User: The target is the chemotaxis protein CheW from Geothrix.

Target sequence: MSESRLLLHARAAGRAFLLPVSELREVVPGSPVTPIPSGPPGIQGVVLHHGEFLPVLDWGVVGGDSDHAAPPAVLAVLRPRLGLPLEGLAGTVEAPEGGLNDPPAEDAWGPILAGLCRLENQDLPVLDPDRLLALLHRLRKAR

Starting nanobody, numbered sequentially along the chain: DVQLQASGGGSVQAGGSLRLSCVASQNIEGMILLGWYRQVPGSQRERVALILLTYIMYAGSVEGRFTISRDNAKNSIYLQMNNLKPEDSAVYYCRAHRRRTYWGQGTQVTVSS

Computed backbone of the complex, before any changes:
């Protein structure tokens, strides 16, 4: 019996991508993000999640839009309590482990990707939450 | 292995209701995904409704008419289907995923006009 992994097929920063469901604590409907002026780099603000504040990623770290006038449609909560604001969900994809292709060298998401996953007739980037957190940590240490 | 047993299908006239049930041989509380899919002969199996962790998604064609739910104590997944249309006629399969996907054997739903 071969094991497979479940990937969330989502959209953010104008881009379709895949996110390993095993890295998620929860997926919830989005809610208004409270901005934190002068907050940590890469964090746009917080939302209230189960009675506690949850930091919400600013996709500007990979060249995305930083204007957050409207609430996200969906919030994906990573296991180490970081909210990823999503524009939408297309569903889930089941894939074997491994077999990812390298992204183009100039891909703005390159530092946070595990690789590309071939899906029908397109390659979709697979987000690596550990690499994302490492990027945020490096941004905080800059300076 | 997890065995899934689907039931509750049948014949109904358009506008009618049916409730599908799917009983798992093991505890479903730890499943990452629970769902219902449907298939018409000659077509691919298509998603109808999912519970992903705690988040519920529906196909656009059934939103507002179908409701997925679970009862962990009974290791059961349900699909309440209201306002049925002839286009909903299909074999309905339940799905559960933890480390791999398990499928039920299907239950036929036939909606006559």
């Amino acid at each position: 019996m071969s094991e497979s992994r479940l990937l969330l097929h989502a959209r953010a920063a104008g881009r379709a991508f895949l996110l390993p469901v095993s890295e998620l604590r929860e997926v919830v409907p989005g809610s208004p993000v409270t901005p934190i002026p002068s907050g940590p780099p890469g964090i746009q603000g917080v939302v209230l999640h189960h009675g506690e504040f949850l930091p919400v990623l600013d996709w500007g770290v990979v060249g995305g839009d930083s204007d957050h006038a409207a609430p996200p449609a969906v919030l994906a909560v990573l296991r180490p309590r970081l909210g990823l604001p999503l524009e939408g969900l297309a569903g889930t994809v089941e894939a074997p482990e491994g077999g990812l292709n390298d992204p183009p060298a100039e891909d703005a998401w390159g530092p946070i990707l595990a690789g590309l996953c071939r899906l029908e007739n397109q390659d979709l980037p697979v987000l690596d939450p550990d690499r994302l957190l490492a990027l945020l940590h490096r941004l905080r240490k800059a300076r | 292995d997890v065995q899934l047993q689907a039931s509750g299908g049948g014949s109904v006239q358009a506008g009618g209701s049916l409730r599908l049930s799917c009983v798992a041989s093991q505890n479903i509380e730890g499943m990452i995904l629970l769902g219902w899919y449907r298939q018409v002969p000659g077509s691919q199996r298509e998603r109808v409704a999912l519970i992903l962790l705690t988040y519920i998604m529906y196909a656009g064609s059934v939103e507002g008419r179908f409701t997925i739910s679970r009862d962990n104590a009974k290791n059961s997944i349900y699909l309440q289907m209201n306002n049925l249309k002839p286009e909903d006629s299909a074999v309905y399969y339940c799905r559960a995923h933890r480390r791999r996907t398990y499928w039920g054997q299907g239950t036929q739903v036939t909606v006559s006009s």

Reply: Every structure and outcome here is predicted, and none rests on a binding measurement.

User: Is a binder with L52→V, L53→I and R99→N expected to bind less well than the starting design?

Reply: Yes, much weaker binding is predicted. In the starting binder, CDR2 residues L52 and L53 rest against the target's V21 and T92, and its E26, respectively. R99 in CDR3 touches target E3 and shares a backbone hydrogen bond with S4. The variant has no reliable pose, and no single mutation can be blamed. The start remains the baseline.

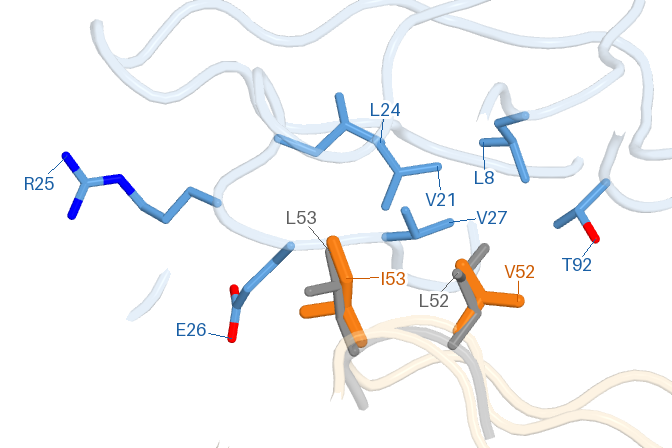
Binder L52→V and L53→I near target V21, E26 and T92, with old side chains gray, new ones orange and target residues blue. In every panel, a dashed line is a polar contact in that particular model; some don't hold up in repeat predictions, and the text doesn't count them.

User: If you tried L33→D in the binder, what would you anticipate?

Reply: A predicted decline, so it is dropped. L33 in CDR1 lies against target L6 and T92, while the aspartate variant cannot be placed with confidence. A charge is probably costly on this largely nonpolar patch.

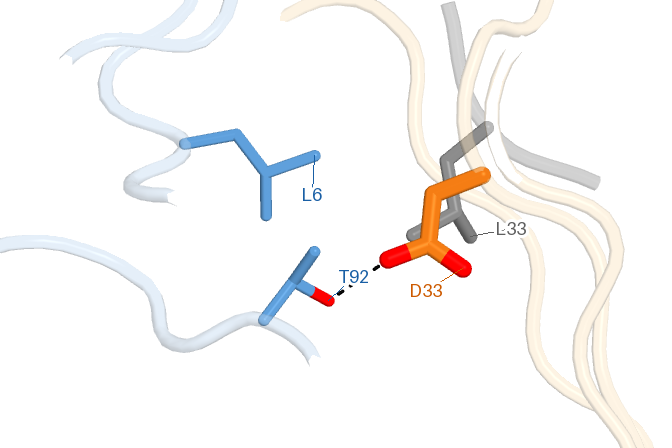
Binder L33→D beside target L6 and T92.

User: What's the predicted effect of L52→W, in brief?

Reply: Strongly negative. The leucine's fit against target V21 and T92 gives way to an uncertain pose, perhaps because tryptophan is too bulky there. L52 stays.

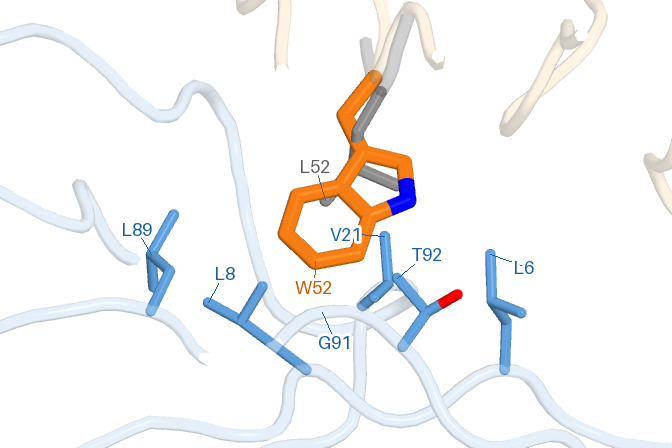
Binder L52→W overlaid on the baseline pose, near target V21 and T92.

User: Classify L33→N, L53→S and Y55→Q together: enhancing, neutral or detrimental?

Reply: Detrimental to predicted affinity, and not retained. In the baseline, Y55 in CDR2 covers target V27, V28, P29 and L89, while L33 meets L6 and T92, and L53 meets E26. The variant docks differently: N33 hydrogen-bonds to the backbone of target G60, S53 touches L139 and Q55 touches P111. Making three hydrophobic side chains polar plausibly removes what holds the original pose.

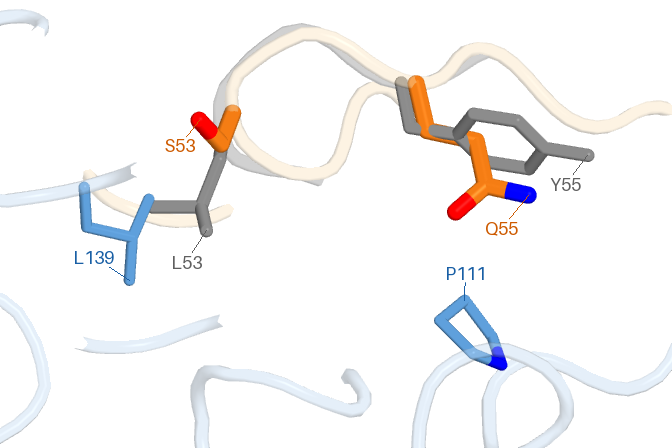
Binder Y55→Q and L53→S near target P111 and L139, with the old binder overlaid on the new pose.

User: Comment on whether L52→R, L53→V and Y55→W favour predicted binding.

Reply: They strongly disfavour it in the prediction, and the baseline stands. No dependable pose emerges to replace the original CDR2 contacts. A charge near target V21 or a larger ring near V27 and L89 could each be responsible.

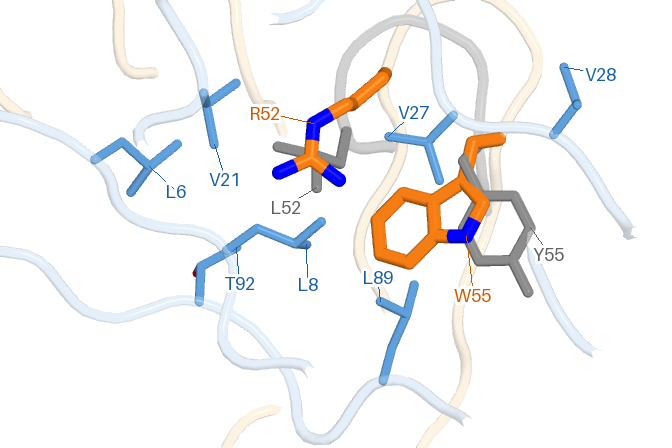
Binder Y55→W and L52→R overlaid on the baseline pose, near target V21, V27, L89 and T92.

User: Is the L52→S variant expected to bind less well than the baseline?

Reply: Yes, far weaker binding is predicted, again without a settled pose. Serine is probably too small and polar to fill the space by target V21 and T92. Given the tryptophan result, this position seems to need a medium-sized hydrophobic side chain, and L52 is kept.

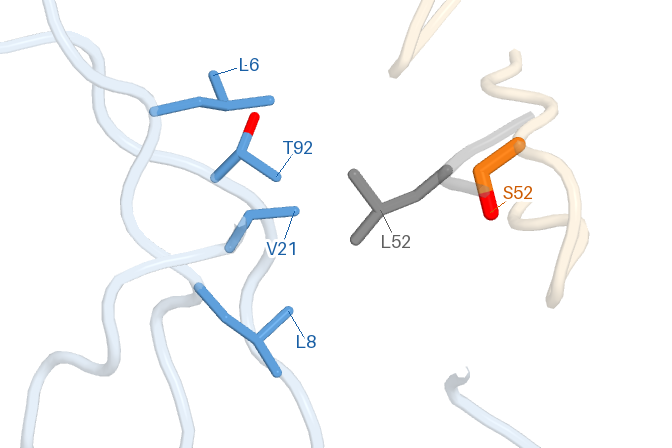
Binder L52→S overlaid on the baseline pose, near target V21 and T92.

User: If you tried I32→L, what outcome would you anticipate?

Reply: A large predicted improvement, making this the new baseline. I32 in CDR1 touches only target V21, whereas leucine reaches S22 too. Binder T101 also gains a backbone hydrogen bond to target E94. Leucine branches farther from the backbone, which may suit this helical patch better.

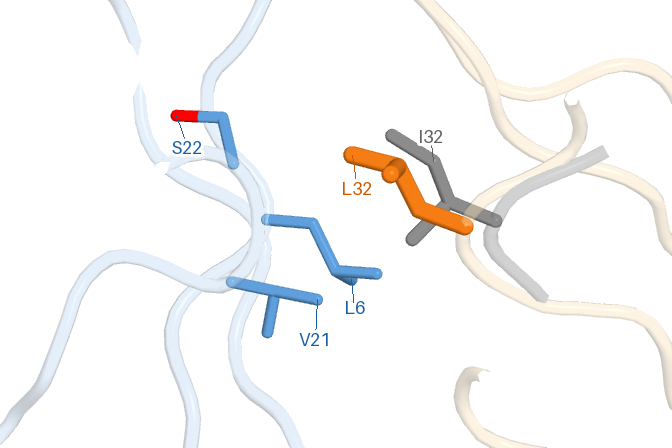
Binder I32→L beside target V21 and S22.

User: What's the predicted effect of L32→E, L52→I and H97→Y?

Reply: Positive, and all three are carried forward. E32 keeps target V21 but loses S22. I52 keeps T92 and trades V21 for L8. In CDR3, Y97 retains the histidine's contacts with target L6 and E94, adding hydrogen bonds to S4 and to the backbones of S4 and L6. Elsewhere, binder Y55 reaches target V74, framework R47 bonds to the A90 backbone, and L33 loses T92. The gain cannot be assigned to any one mutation.

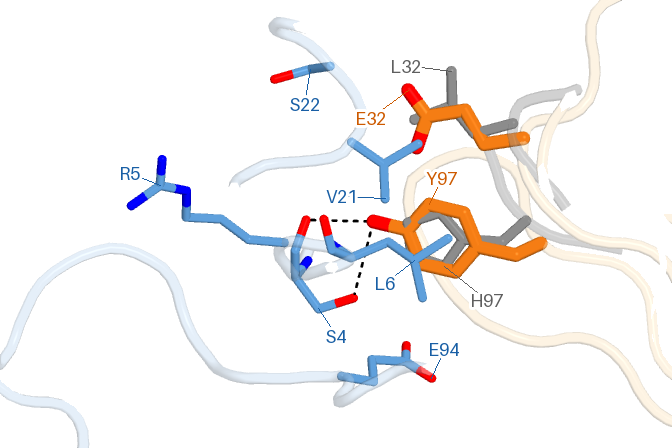
Binder H97→Y and L32→E near target S4, L6, V21 and E94.

User: How would you classify the effect of E32→Q, Y97→Q and T101→R on predicted affinity?

Reply: Detrimental, as modelled, so none is kept. Q32 still touches target V21. Q97 stays against L6 and hydrogen-bonds to E94, but lacks the tyrosine's bonds to S4 and L6. R101 replaces the threonine's two hydrogen bonds to E94 with a salt bridge. Binder L33 regains target T92, while R99 loses its backbone bond to S4. The new contacts apparently fail to offset a looser CDR3.

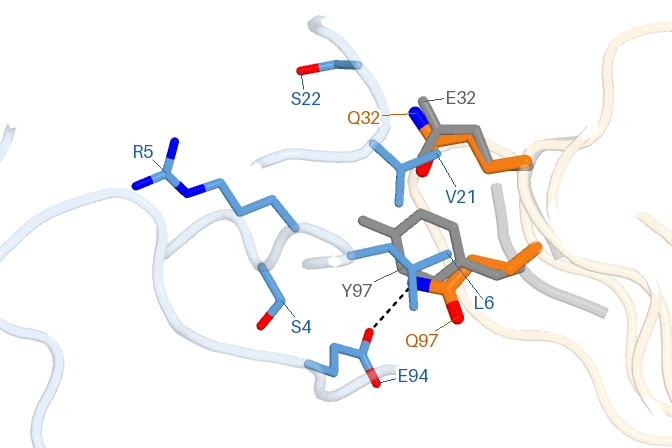
Binder Y97→Q and E32→Q near target S4, L6, V21 and E94.

User: Does Y97→F favour or disfavour modelled binding?

Reply: It favours predicted binding and joins the baseline. Removing the hydroxyl removes the hydrogen bonds to target S4 and L6, yet the ring holds on to L6 and E94 and adds R5. Ring packing seems to matter more here than those bonds, which may barely repay the cost of taking a hydroxyl out of water.

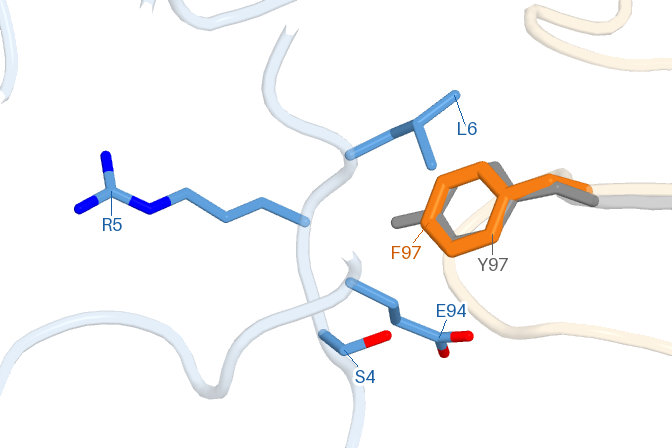
Binder Y97→F among target S4, R5, L6 and E94.

User: Is Y55→R expected to weaken binding?

Reply: Yes, a steep loss is predicted, and Y55 stays. The tyrosine sits on target V27, V28, P29, V74 and L89, but the arginine variant finds no convincing pose. A flexible, charged side chain is probably a poor match for that hydrophobic cluster.

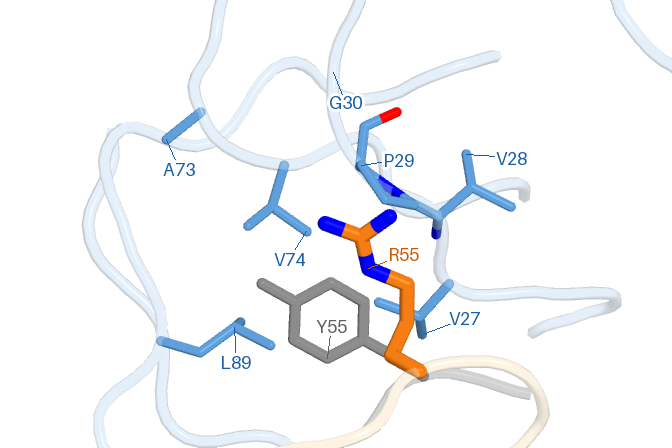
Binder Y55→R overlaid on the baseline pose, near target V27, P29, V74 and L89.

User: And if you tried Y55→D?

Reply: A large predicted decline, with the pose again uncertain. Aspartate would cover little of the same cluster and put a charge against it, so neither sign of charge seems welcome. The baseline is unchanged.

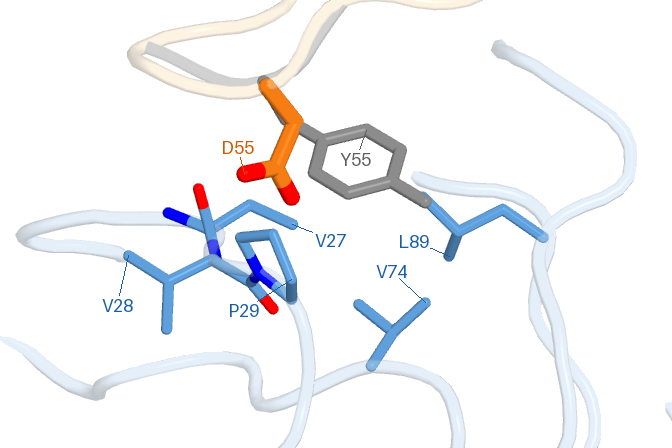
Binder Y55→D overlaid on the baseline pose, near target V27, P29, V74 and L89.

User: What's the predicted effect of F97→H?

Reply: Negative, so F97 remains. Histidine keeps target L6 and E94 but touches S4 in place of R5. Its smaller, more polar ring probably packs less well along this strand.

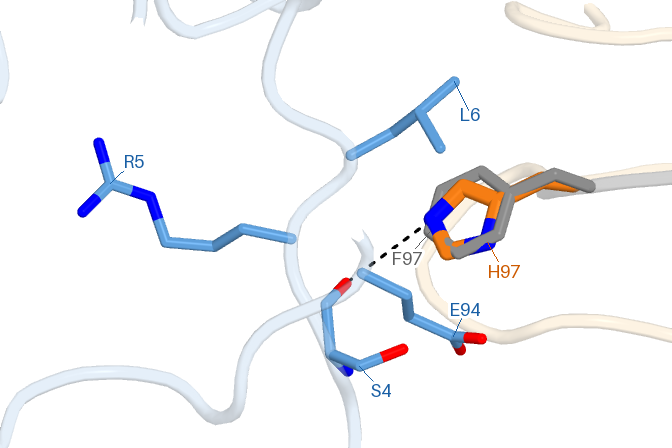
Binder F97→H among target S4, R5, L6 and E94.

User: Classify G30→S, F97→Y and R99→G as a set.

Reply: Strongly detrimental in the prediction, and discarded. Position 30 in CDR1 makes no lasting target contact either way. Y97 restores the bonds to target S4 and L6 while keeping the ring's contacts. G99 retains a backbone bond to S4 but loses the packing and salt bridge that R99 makes with E3 in this baseline. Tyrosine already trails phenylalanine, and losing E3 may deepen the drop, though this round cannot separate the causes.

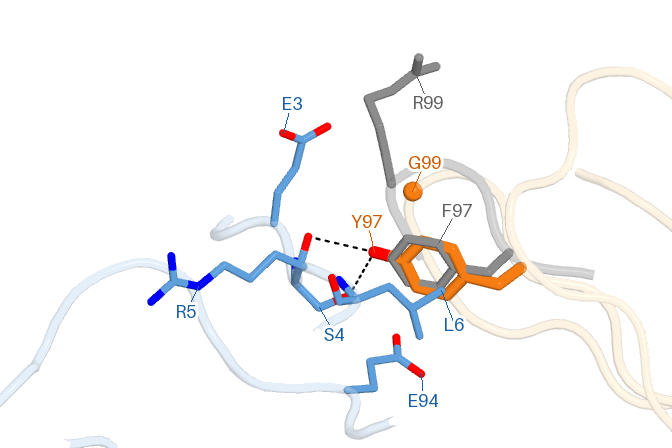
Binder F97→Y and R99→G near target E3, S4, L6 and E94.

User: Comment on L53→Y, R99→K and R100→K.

Reply: They heavily disfavour modelled binding and are left out. In the baseline, L53 nestles against target V21, L24 and E26, R99 pairs with E3, and R100 in CDR3 touches M1. The variant has no trustworthy pose. The lysines preserve charge, so crowding by tyrosine or the loss of arginine's shape could be the cause.

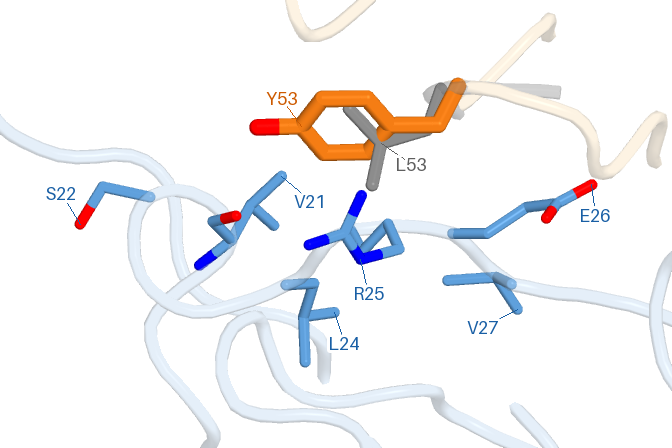
Binder L53→Y overlaid on the baseline pose, near target V21, L24 and E26.

User: Is the Y55→F variant predicted to bind less well?

Reply: Yes, much weaker binding is expected, with no secure pose, so tyrosine is retained. The contacts do not explain this: phenylalanine keeps the ring that covers the target's hydrophobic cluster, and no hydrogen bond to the target is evident for the lost hydroxyl.

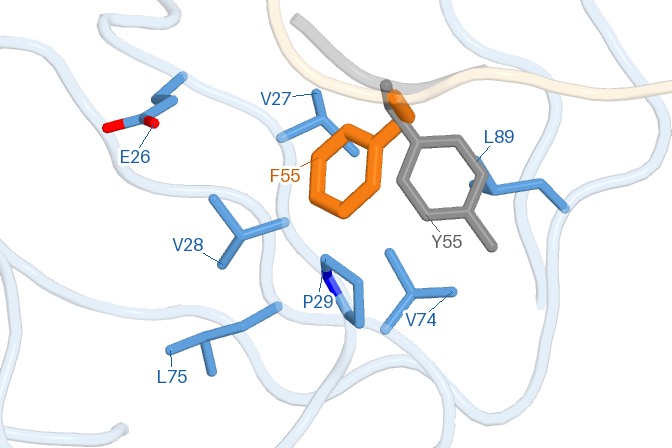
Binder Y55→F overlaid on the baseline pose, near target V27, P29, V74 and L89.

User: What would you anticipate from T101→Y?

Reply: A sharp predicted decline, so T101 stays. Tyrosine lies against target L6 and E94 and hydrogen-bonds to T92, and binder L33 regains T92. However, both threonine bonds to E94 disappear, as does the salt bridge from binder R95 to E94. The bulky ring seems to disrupt a polar network worth more than the new contacts.

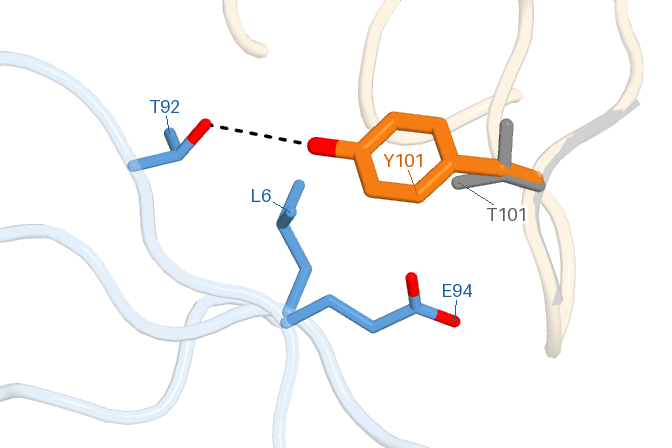
Binder T101→Y near target L6, T92 and E94.

User: What's the predicted effect of R100→P?

Reply: Strongly negative, and it is not adopted. R100 touches only target M1, yet the proline variant cannot be docked reliably. Proline restricts the backbone and may distort CDR3 between R99 and T101, which both bond to the target.

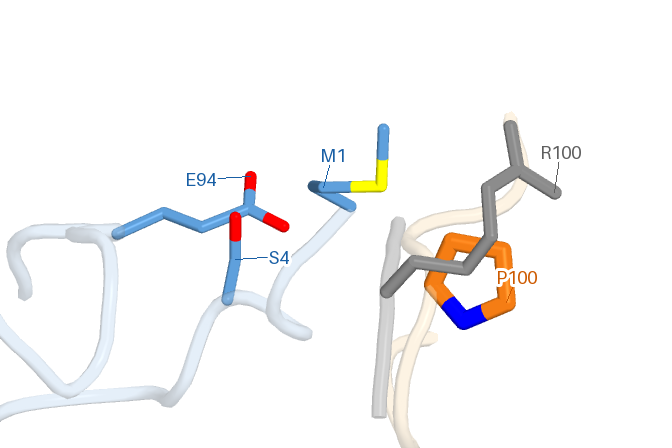
Binder R100→P near target M1, S4 and E94.

User: Which design comes out best, and what does this target want?

Reply: The best carries I32→E, L52→I and H97→F. It is predicted to bind far better than the start, with a confidently modelled interface.

Its sequence: DVQLQASGGGSVQAGGSLRLSCVASQNIEGMELLGWYRQVPGSQRERVALIILTYIMYAGSVEGRFTISRDNAKNSIYLQMNNLKPEDSAVYYCRAFRRRTYWGQGTQVTVSS

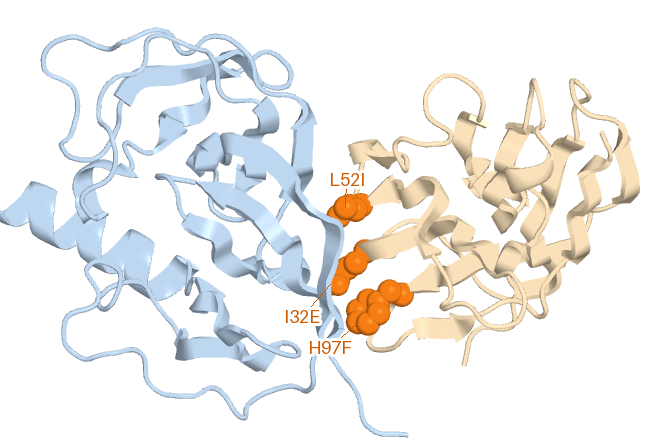
The final complex, with the target pale blue, the binder pale orange and side chains that differ from the start as orange spheres.

The predictions favour a hydrophobic CDR2 against the target's strands. Binder position 55 needs tyrosine over target V27, V28, P29, V74 and L89, and even phenylalanine falls short. Position 52 suits leucine or isoleucine beside target T92. L53 and M57 extend this surface, with T54 and R47 bonding to the target backbone, though none of these four is tested alone.

In CDR1, the predictions favour leucine at 33 against target L6. At 32, leucine clearly beats isoleucine beside target V21, while glutamate arrives only as part of a combination.

In CDR3, they favour phenylalanine at 97 over tyrosine or histidine, against target R5, L6 and E94. Around it, R95 and the small, polar T101 hold target E94, and R99 engages E3 and S4.

They argue against charge at 33 or 55, a very small or very large side chain at 52, a bulky ring at 101 and proline at 100.